# Mutating a minibinder against a CarD-like protein

The target was the CarD-like/TRCF RNAP-interacting domain-containing protein from Caldilineaceae bacterium.

Target sequence: MQFAVGENVVHPSHGAGQIIDIEKQELVSGFHQYYVIEFAGKRLTIRVPERRVKDLGMRNVMSQKRYETVLNTLRSLPGQLPKNFKERRQVVAEMINSGVPKRIAEAVRDLTWRRRAAHLTKADSEQLSEGRERLIAEMSLARECEMAEARLEIDEALSTAVAAKAKEEDIAA

Starting binder: QIRFIITKGKLYVVFDLQNGNDIIVVEGDVDDEDSIEEMQEYLLRFLRSLKANGKFDPELYRFLEEQFKEALRKARRQ

Predicted structure:
Amino acid sequence: MQFAVGENVVHPSHGAGQIIDIEKQELVSGFHQYYVIEFAGKRLTIRVPERRVKDLGMRNVMSQKRYETVLNTLRSLPGQLPKNFKERRQVVAEMINSGVPKRIAEAVRDLTWRRRAAHLTKADSEQLSEGRERLIAEMSLARECEMAEARLEIDEALSTAVAAKAKEEDIAA
Amino acid sequence: QIRFIITKGKLYVVFDLQNGNDIIVVEGDVDDEDSIEEMQEYLLRFLRSLKANGKFDPELYRFLEEQFKEALRKARRQ
């Protein structure tokens, strides 16, 4: 058993949740033990075969040390994303799909700056929303706080980054 | 493959995407509207993910939507 009831976990493709039960039943032939996972703020449960969690790369939510690293990343000076929309879409997709919270935070920070300084395409906005949702869910579970609290903390950090970048560009002018 | 399983007022959606390598089972309580709405939201997010990765099939989308509606109707009659 890699995880226990009560542990907060991240499914690489489906997001962050808490293990609320371990069930024995055969919903799919050959799989008779499941982690039952409930996402933060949702009533929907998801069952993942116990036998598959290691191969899928399921993990516990970030540590408190990693949490602070993510916040520091969100506060740091935004980078520039590629101007070409196809190249940008690919770069951001790789950052978000990495499943690494620091990489996701960099994508969210840089898209947030682009939104202020230029224009987000529909695809940019969808990627920003996805990255934010993944961070909010995992960070709320890591602190065991409401998603609204994690959202506010993330947005405050992002506001700091955007303000610093805007000031930097005014000075360079 | 996506399959629907109905038992005793519950609707299960089984996502079996890689021959047993990536299996997710989603449960919905047919008497809980919020539960059903969350299940629909997960199905839509899954389909958007397929579209983002260039694996979207409009015929698969309509088929799944029709199958979900039919499964829900059947589950509510039980």
């Amino acid at each position: 058993m890699q995880f226990a009831v009560g542990e907060n976990v991240v499914h690489p493709s489906h997001g962050a949740g808490q293990i609320i039960d371990i069930e024995k039943q055969e919903l799919v032939s050959g799989f008779h033990q499941y982690y039952v996972i409930e996402f933060a703020g949702k009533r929907l449960t998801i069952r993942v075969p116990e036998r598959r969690v290691k191969d899928l790369g399921m993990r516990n939510v970030m540590s408190q040390k990693r949490y602070e690293t993510v916040l520091n990343t969100l506060r740091s000076l935004p980078g520039q994303l590629p101007k070409n929309f196809k190249e940008r879409r690919q770069v951001v997709a790789e950052m978000i799909n990495s499943g690494v919270p620091k990489r996701i935070a960099e994508a969210v920070r840089d898209l947030t700056w682009r939104r202020r300084a230029a224009h987000l395409t529909k695809a940019d906005s969808e990627q920003l929303s996805e990255g934010r949702e993944r961070l909010i869910a995992e960070m709320s579970l890591a602190r065991e706080c409401e998603m609204a609290e994690a959202r506010l903390e993330i947005d405050e950090a992002l506001s700091t980054a955007v303000a610093a970048k805007a000031k930097e560009e005014d000075i360079a002018a | 493959q996506i399959r629907f399983i109905i038992t005793k007022g519950k609707l299960y959606v089984v996502f079996d995407l890689q021959n047993g390598n990536d299996i997710i089972v989603v449960e919905g309580d047919v008497d809980d509207e919020d539960s059903i709405e969350e299940m629909q939201e997960y199905l839509l997010r899954f389909l958007r993910s397929l579209k983002a990765n260039g694996k979207f099939d409009p015929e698969l989308y309509r088929f799944l939507e029709e199958q979900f509606k039919e499964a829900l109707r059947k589950a509510r009659r039980q």

Nothing was measured: all structures and effects on binding are model predictions.

## I23V/E38S

Binder I23, on strand 3, packed against target V28, F31 and P49, while E38, on helix 1, formed a salt bridge with target K42. Following I23V/E38S, the binder was predicted to bind more weakly. No reliable pose emerged, and the effects of the two shortened side chains could not be separated.

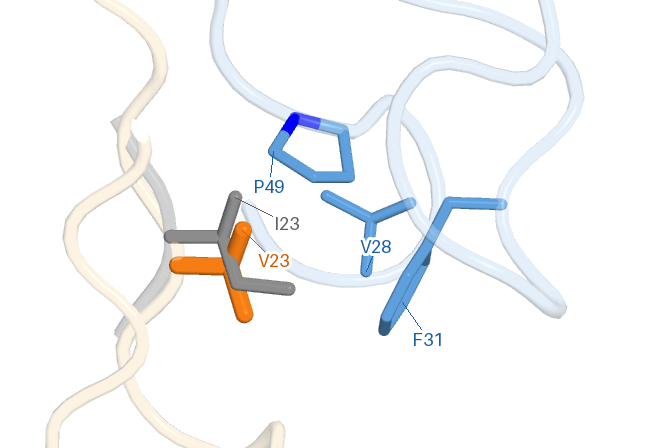
I23V beside target V28, F31 and P49, with the old side chain gray, the new one orange and target residues blue. The close-ups each come from a single predicted structure, whose polar contacts are dashed; a bond that most other predictions lack is treated as absent in the text.

## E41D/R45E

On helix 1, E41 grazed target K42, and R45 lay near that lysine while pairing with target E133. This mutant did essentially nothing to predicted binding, so the parent stayed. Neither new residue made steady contact and the pose shifted, suggesting that the salt bridge was dispensable.

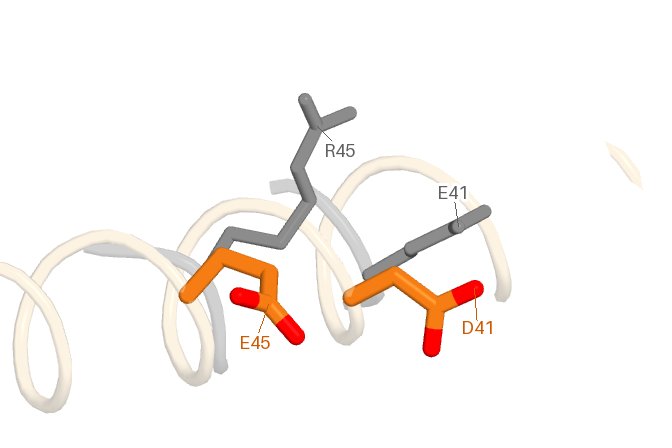
R45E and E41D, with the old binder laid onto the new pose and no target residue close enough to draw.

## D22E/R62K

Binder loop residue D22 rested on target L56; R62, on helix 2, had no lasting contact. Given D22E/R62K, the binder was expected to bind no differently, and the parent was retained. E22 still touched L56 and K62 stayed clear, consistent with conservative, charge-preserving swaps.

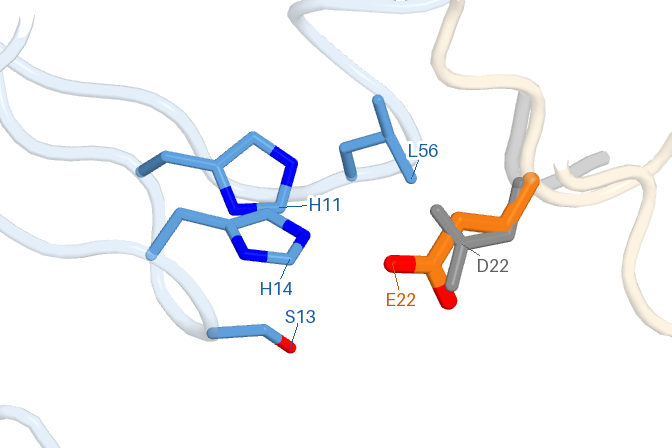
D22E near target H11, S13, H14 and L56.

## I23V

This mutant changed only I23, which sat against target V28, F31 and P49. The predicted result was a setback. The complex could not be modelled with confidence, so in this parent, removing one methyl group may have been enough to loosen the hydrophobic contact.

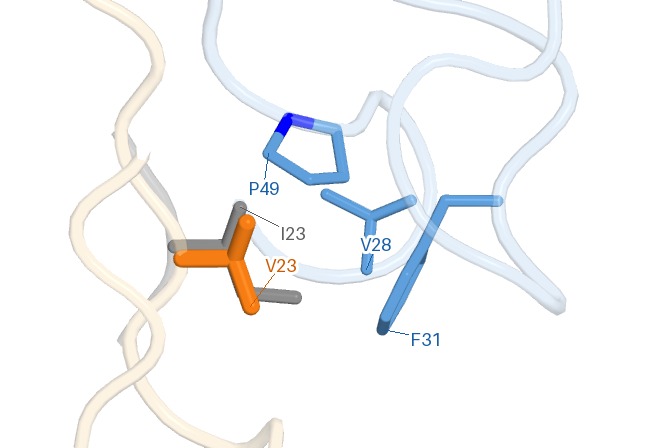
I23V with target V28, F31 and P49.

## E38R/M39R

On helix 1, E38 paired with target K42 and M39 packed against target L44. With both turned to arginine, modelled binding weakened. The pose was uncertain, but added positive charge near target K42 and R43, or the loss of a hydrophobic partner for L44, could explain the decline.

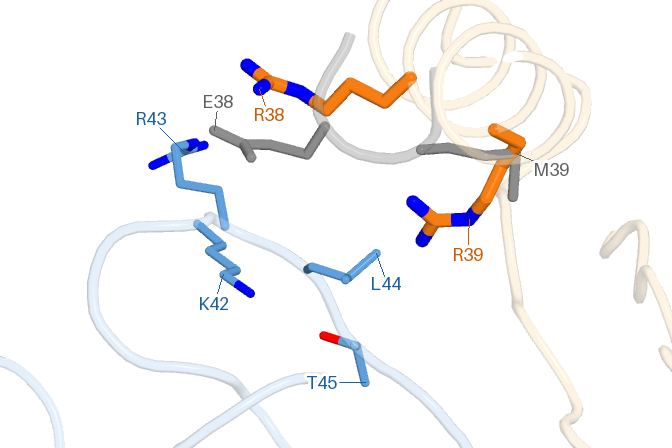
E38R and M39R beside target K42, R43, L44 and T45.

## D34I/S35A

Also on helix 1, D34 formed a salt bridge with target R43, and S35 brushed target L44. Relative to the parent, D34I/S35A greatly improved predicted binding, and it became the new parent.

I34 packed against R43 without the charge pair, and A35 lightly touched R43 and L44. Binder E38 gained hydrogen bonds to the backbone of both, and binder R3 gained one to the backbone of target L27. Arginine's hydrocarbon stem can suit a nonpolar neighbor, and alanine favors helices, so either mutation may have helped.

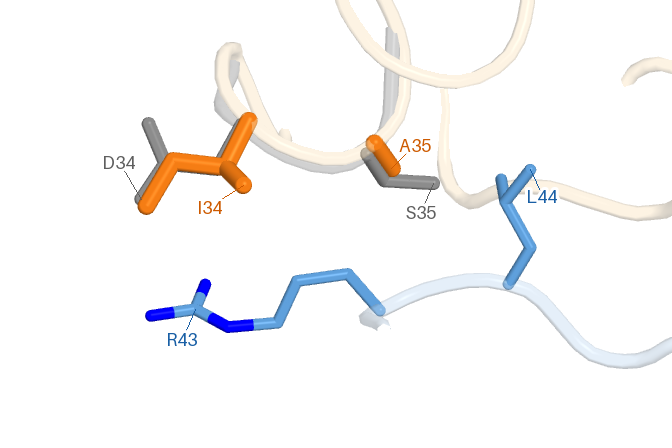
D34I and S35A at target R43 and L44, with the old binder laid onto the new pose.

## I24S

I24, on strand 3, packed against target H14 and I46. With serine there, the binder was predicted to bind better, and I24S was carried forward. S24 hydrogen-bonded to H14, while binder V26 regained contact with I46. A small polar residue probably suited the histidine and let the strand settle.

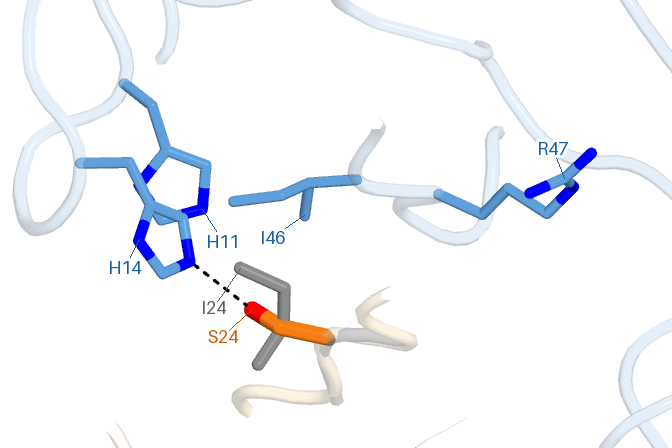
I24S among target H11, H14, I46 and R47.

## I23V/Y42I

I23 still touched target V28, F31 and P49. Y42, on helix 1, hydrogen-bonded to target H14 and packed against it, L44 and I46. In the model, this was a neutral change, and the parent stayed. V23 lost V28, and I42 only skimmed the tyrosine's partners. The improved parent apparently tolerated smaller residues here, although opposing effects might have cancelled.

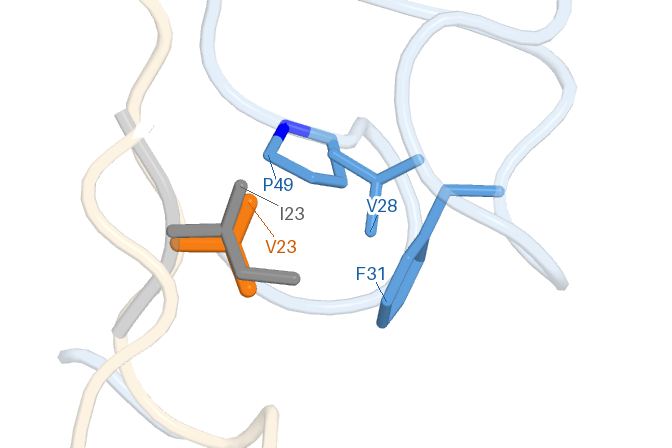
I23V next to target V28, F31 and P49.

## I23M/E38K

I23 occupied the same hydrophobic patch, while E38 lay along target K42, R43 and L44, bonding to the R43 backbone. Following I23M/E38K, predicted binding was far weaker. No dependable pose remained. Lysine may have been repelled by K42 and R43, or flexible methionine may have fitted poorly.

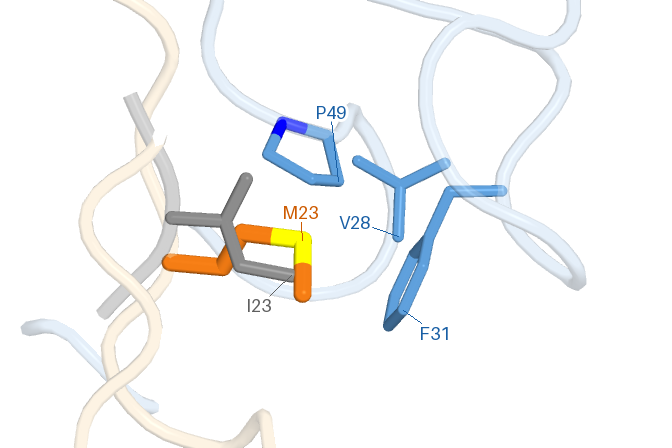
I23M facing target V28, F31 and P49.

## D22Y

Binder D22 lay against target L56. Replacing it with tyrosine sharply reduced computed binding. Y22 still touched L56, so the contacts did not explain the drop. Since glutamate had been tolerated, lost negative charge or aromatic bulk may have been responsible.

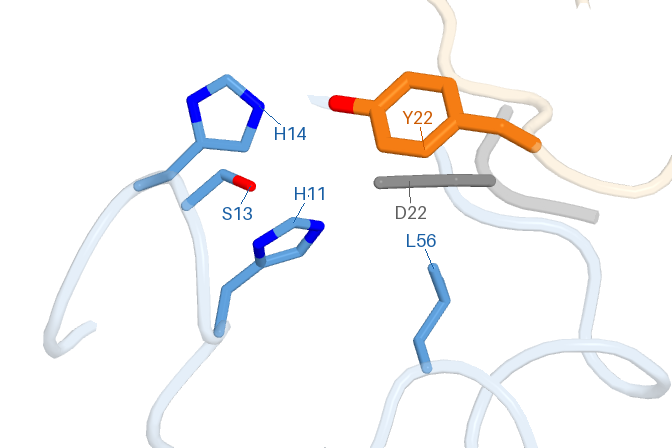
D22Y near target H11, S13, H14 and L56.

## E27H/A35Y

E27, on strand 3, made a backbone hydrogen bond with target T45 and a salt bridge with target R47; A35 lightly touched target R43 and L44. Given both mutations, the binder was expected to bind far worse. H27 merely packed against R47, losing both bonds, while Y35 lay on L44. The bulky tyrosine might also have wedged the surfaces apart.

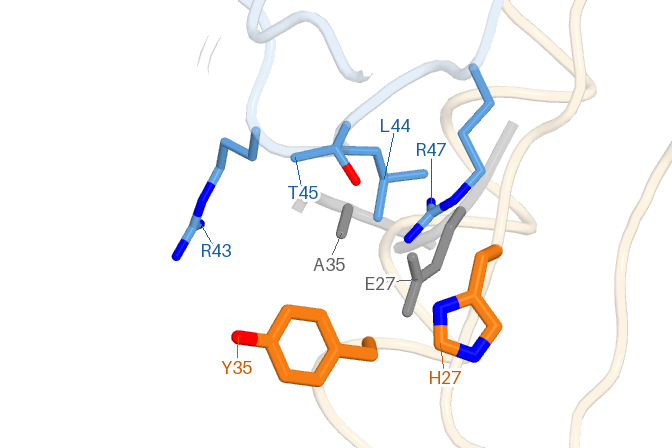
E27H and A35Y with target R43, L44, T45 and R47.

## E38N/Y42I

E38 ran along target K42, R43 and L44, and Y42 contacted target H14, L44 and I46. The prediction was an improvement, and this mutant became the parent.

N38 hydrogen-bonded to the K42 backbone and packed against K42 and L44, while I42 just reached H14 and L44. Binder R45 and R48 gained salt bridges with target E133 and E126, respectively. The shorter residues may have let the helix seat better, though neither was tested alone.

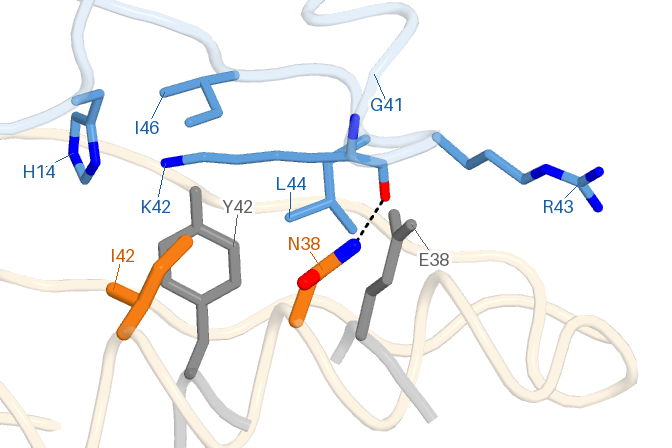
E38N and Y42I beside target H14, G41, K42, R43, L44 and I46.

## I23V/F46N

I23 packed against target V28, F31 and P49, whereas binder F46, on helix 1, made no steady contact. Following I23V/F46N, the binder was predicted to bind more strongly, and both mutations were kept.

V23 held all three partners, and N46 stayed off the target. Binder D16 reached target V28, N21 made a backbone hydrogen bond to target R52, and V25 packed against target R47. Meanwhile, D22 left target L56, and the bonds from S24 to target H14 and R45 to target E133 disappeared. Because I23V alone had hurt the starting design, its effect probably depended on the surrounding mutations.

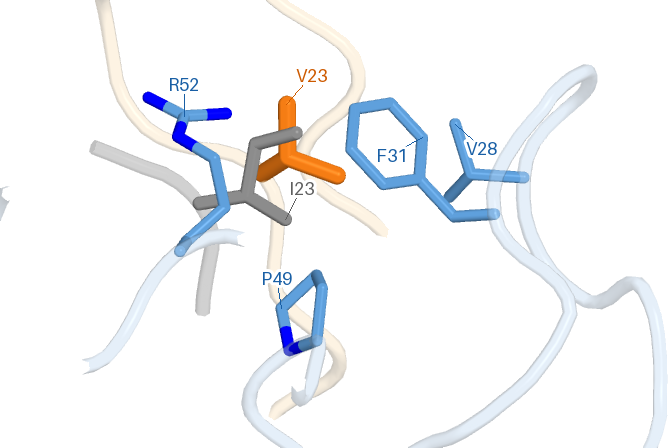
I23V with target V28, F31, P49 and R52.

## Q18R/N21G

In the binder's loop, Q18 had no stable partner, and the N21 backbone bonded to target R52. This mutant left predicted binding essentially unchanged and was not adopted. R18 bonded to the backbone of target S29, but G21 only grazed R52, and binder R3 lost its bond to target L27. Gains and losses plausibly balanced.

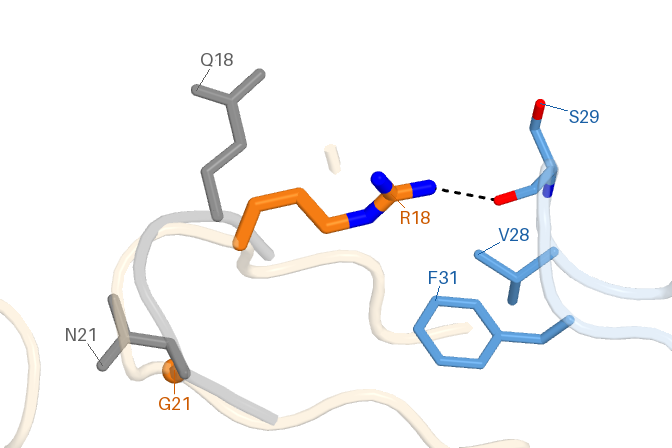
Q18R and N21G near target V28, S29 and F31.

## E27K/I42F

E27 held target T45 through its backbone and target R47 through its charge, while I42 rested on target H14. Given E27K/I42F, the binder was expected to bind far worse. K27 kept the backbone bond but placed a positive charge beside R47. F42 moved onto target L44 and I46, and binder N38 lost L44. Repulsion seemed the likelier cause, since an aromatic residue had served at position 42 before, though neither mutation was isolated.

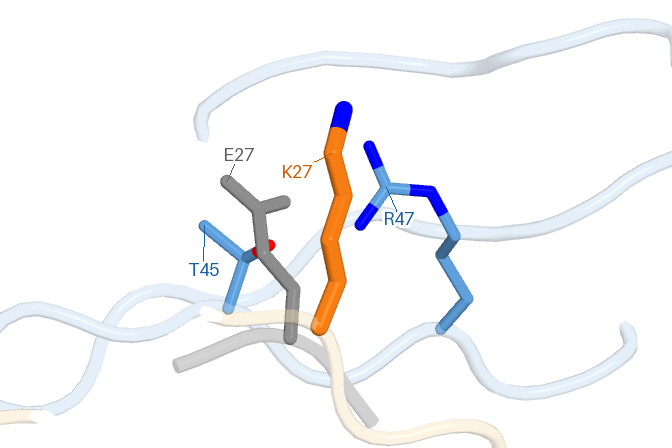
E27K facing target T45 and R47.

## The resulting design

The best design carried I23V/I24S/D34I/S35A/E38N/Y42I/F46N. It had a confidently modelled interface and was predicted to bind far better than the start.

Final binder: QIRFIITKGKLYVVFDLQNGNDVSVVEGDVDDEIAIENMQEILLRNLRSLKANGKFDPELYRFLEEQFKEALRKARRQ

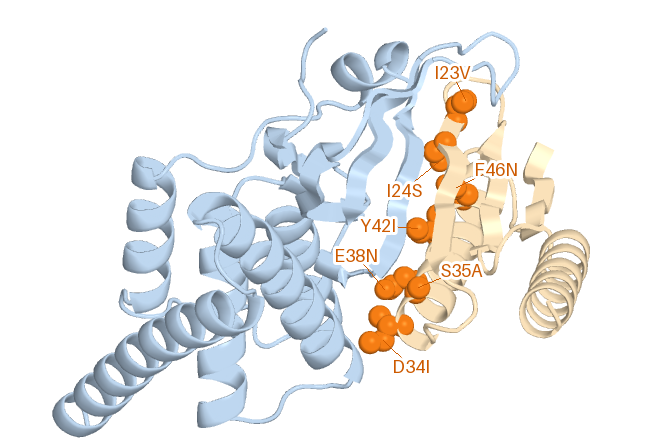
The whole final complex, with the target pale blue, the binder pale orange and side chains that differ from the start as orange spheres.

## What the target wants

The predictions favored a binder strand paired with the target's, through backbone bonds from V25 to target R47 and E27 to target T45. They favored glutamate at position 27 facing R47, a branched hydrophobic residue at 23 against target V28, F31 and P49, and small, polar serine at 24. Binder V26 and M39 supplied hydrophobic cover for target L44, and the loop backbone at 20 and 21 held target R52.

Around target K42, R43 and L44, the preferred binder offered acidic D32, nonpolar I34 and A35, and neutral, polar N38. Isoleucine sufficed at 42.

The predictions argued against tyrosine at binder position 22. With less certainty, because these mutations came in pairs, they also disfavored positive charge at 27, 38 or 39, histidine at 27, methionine at 23 and a bulky ring at 35.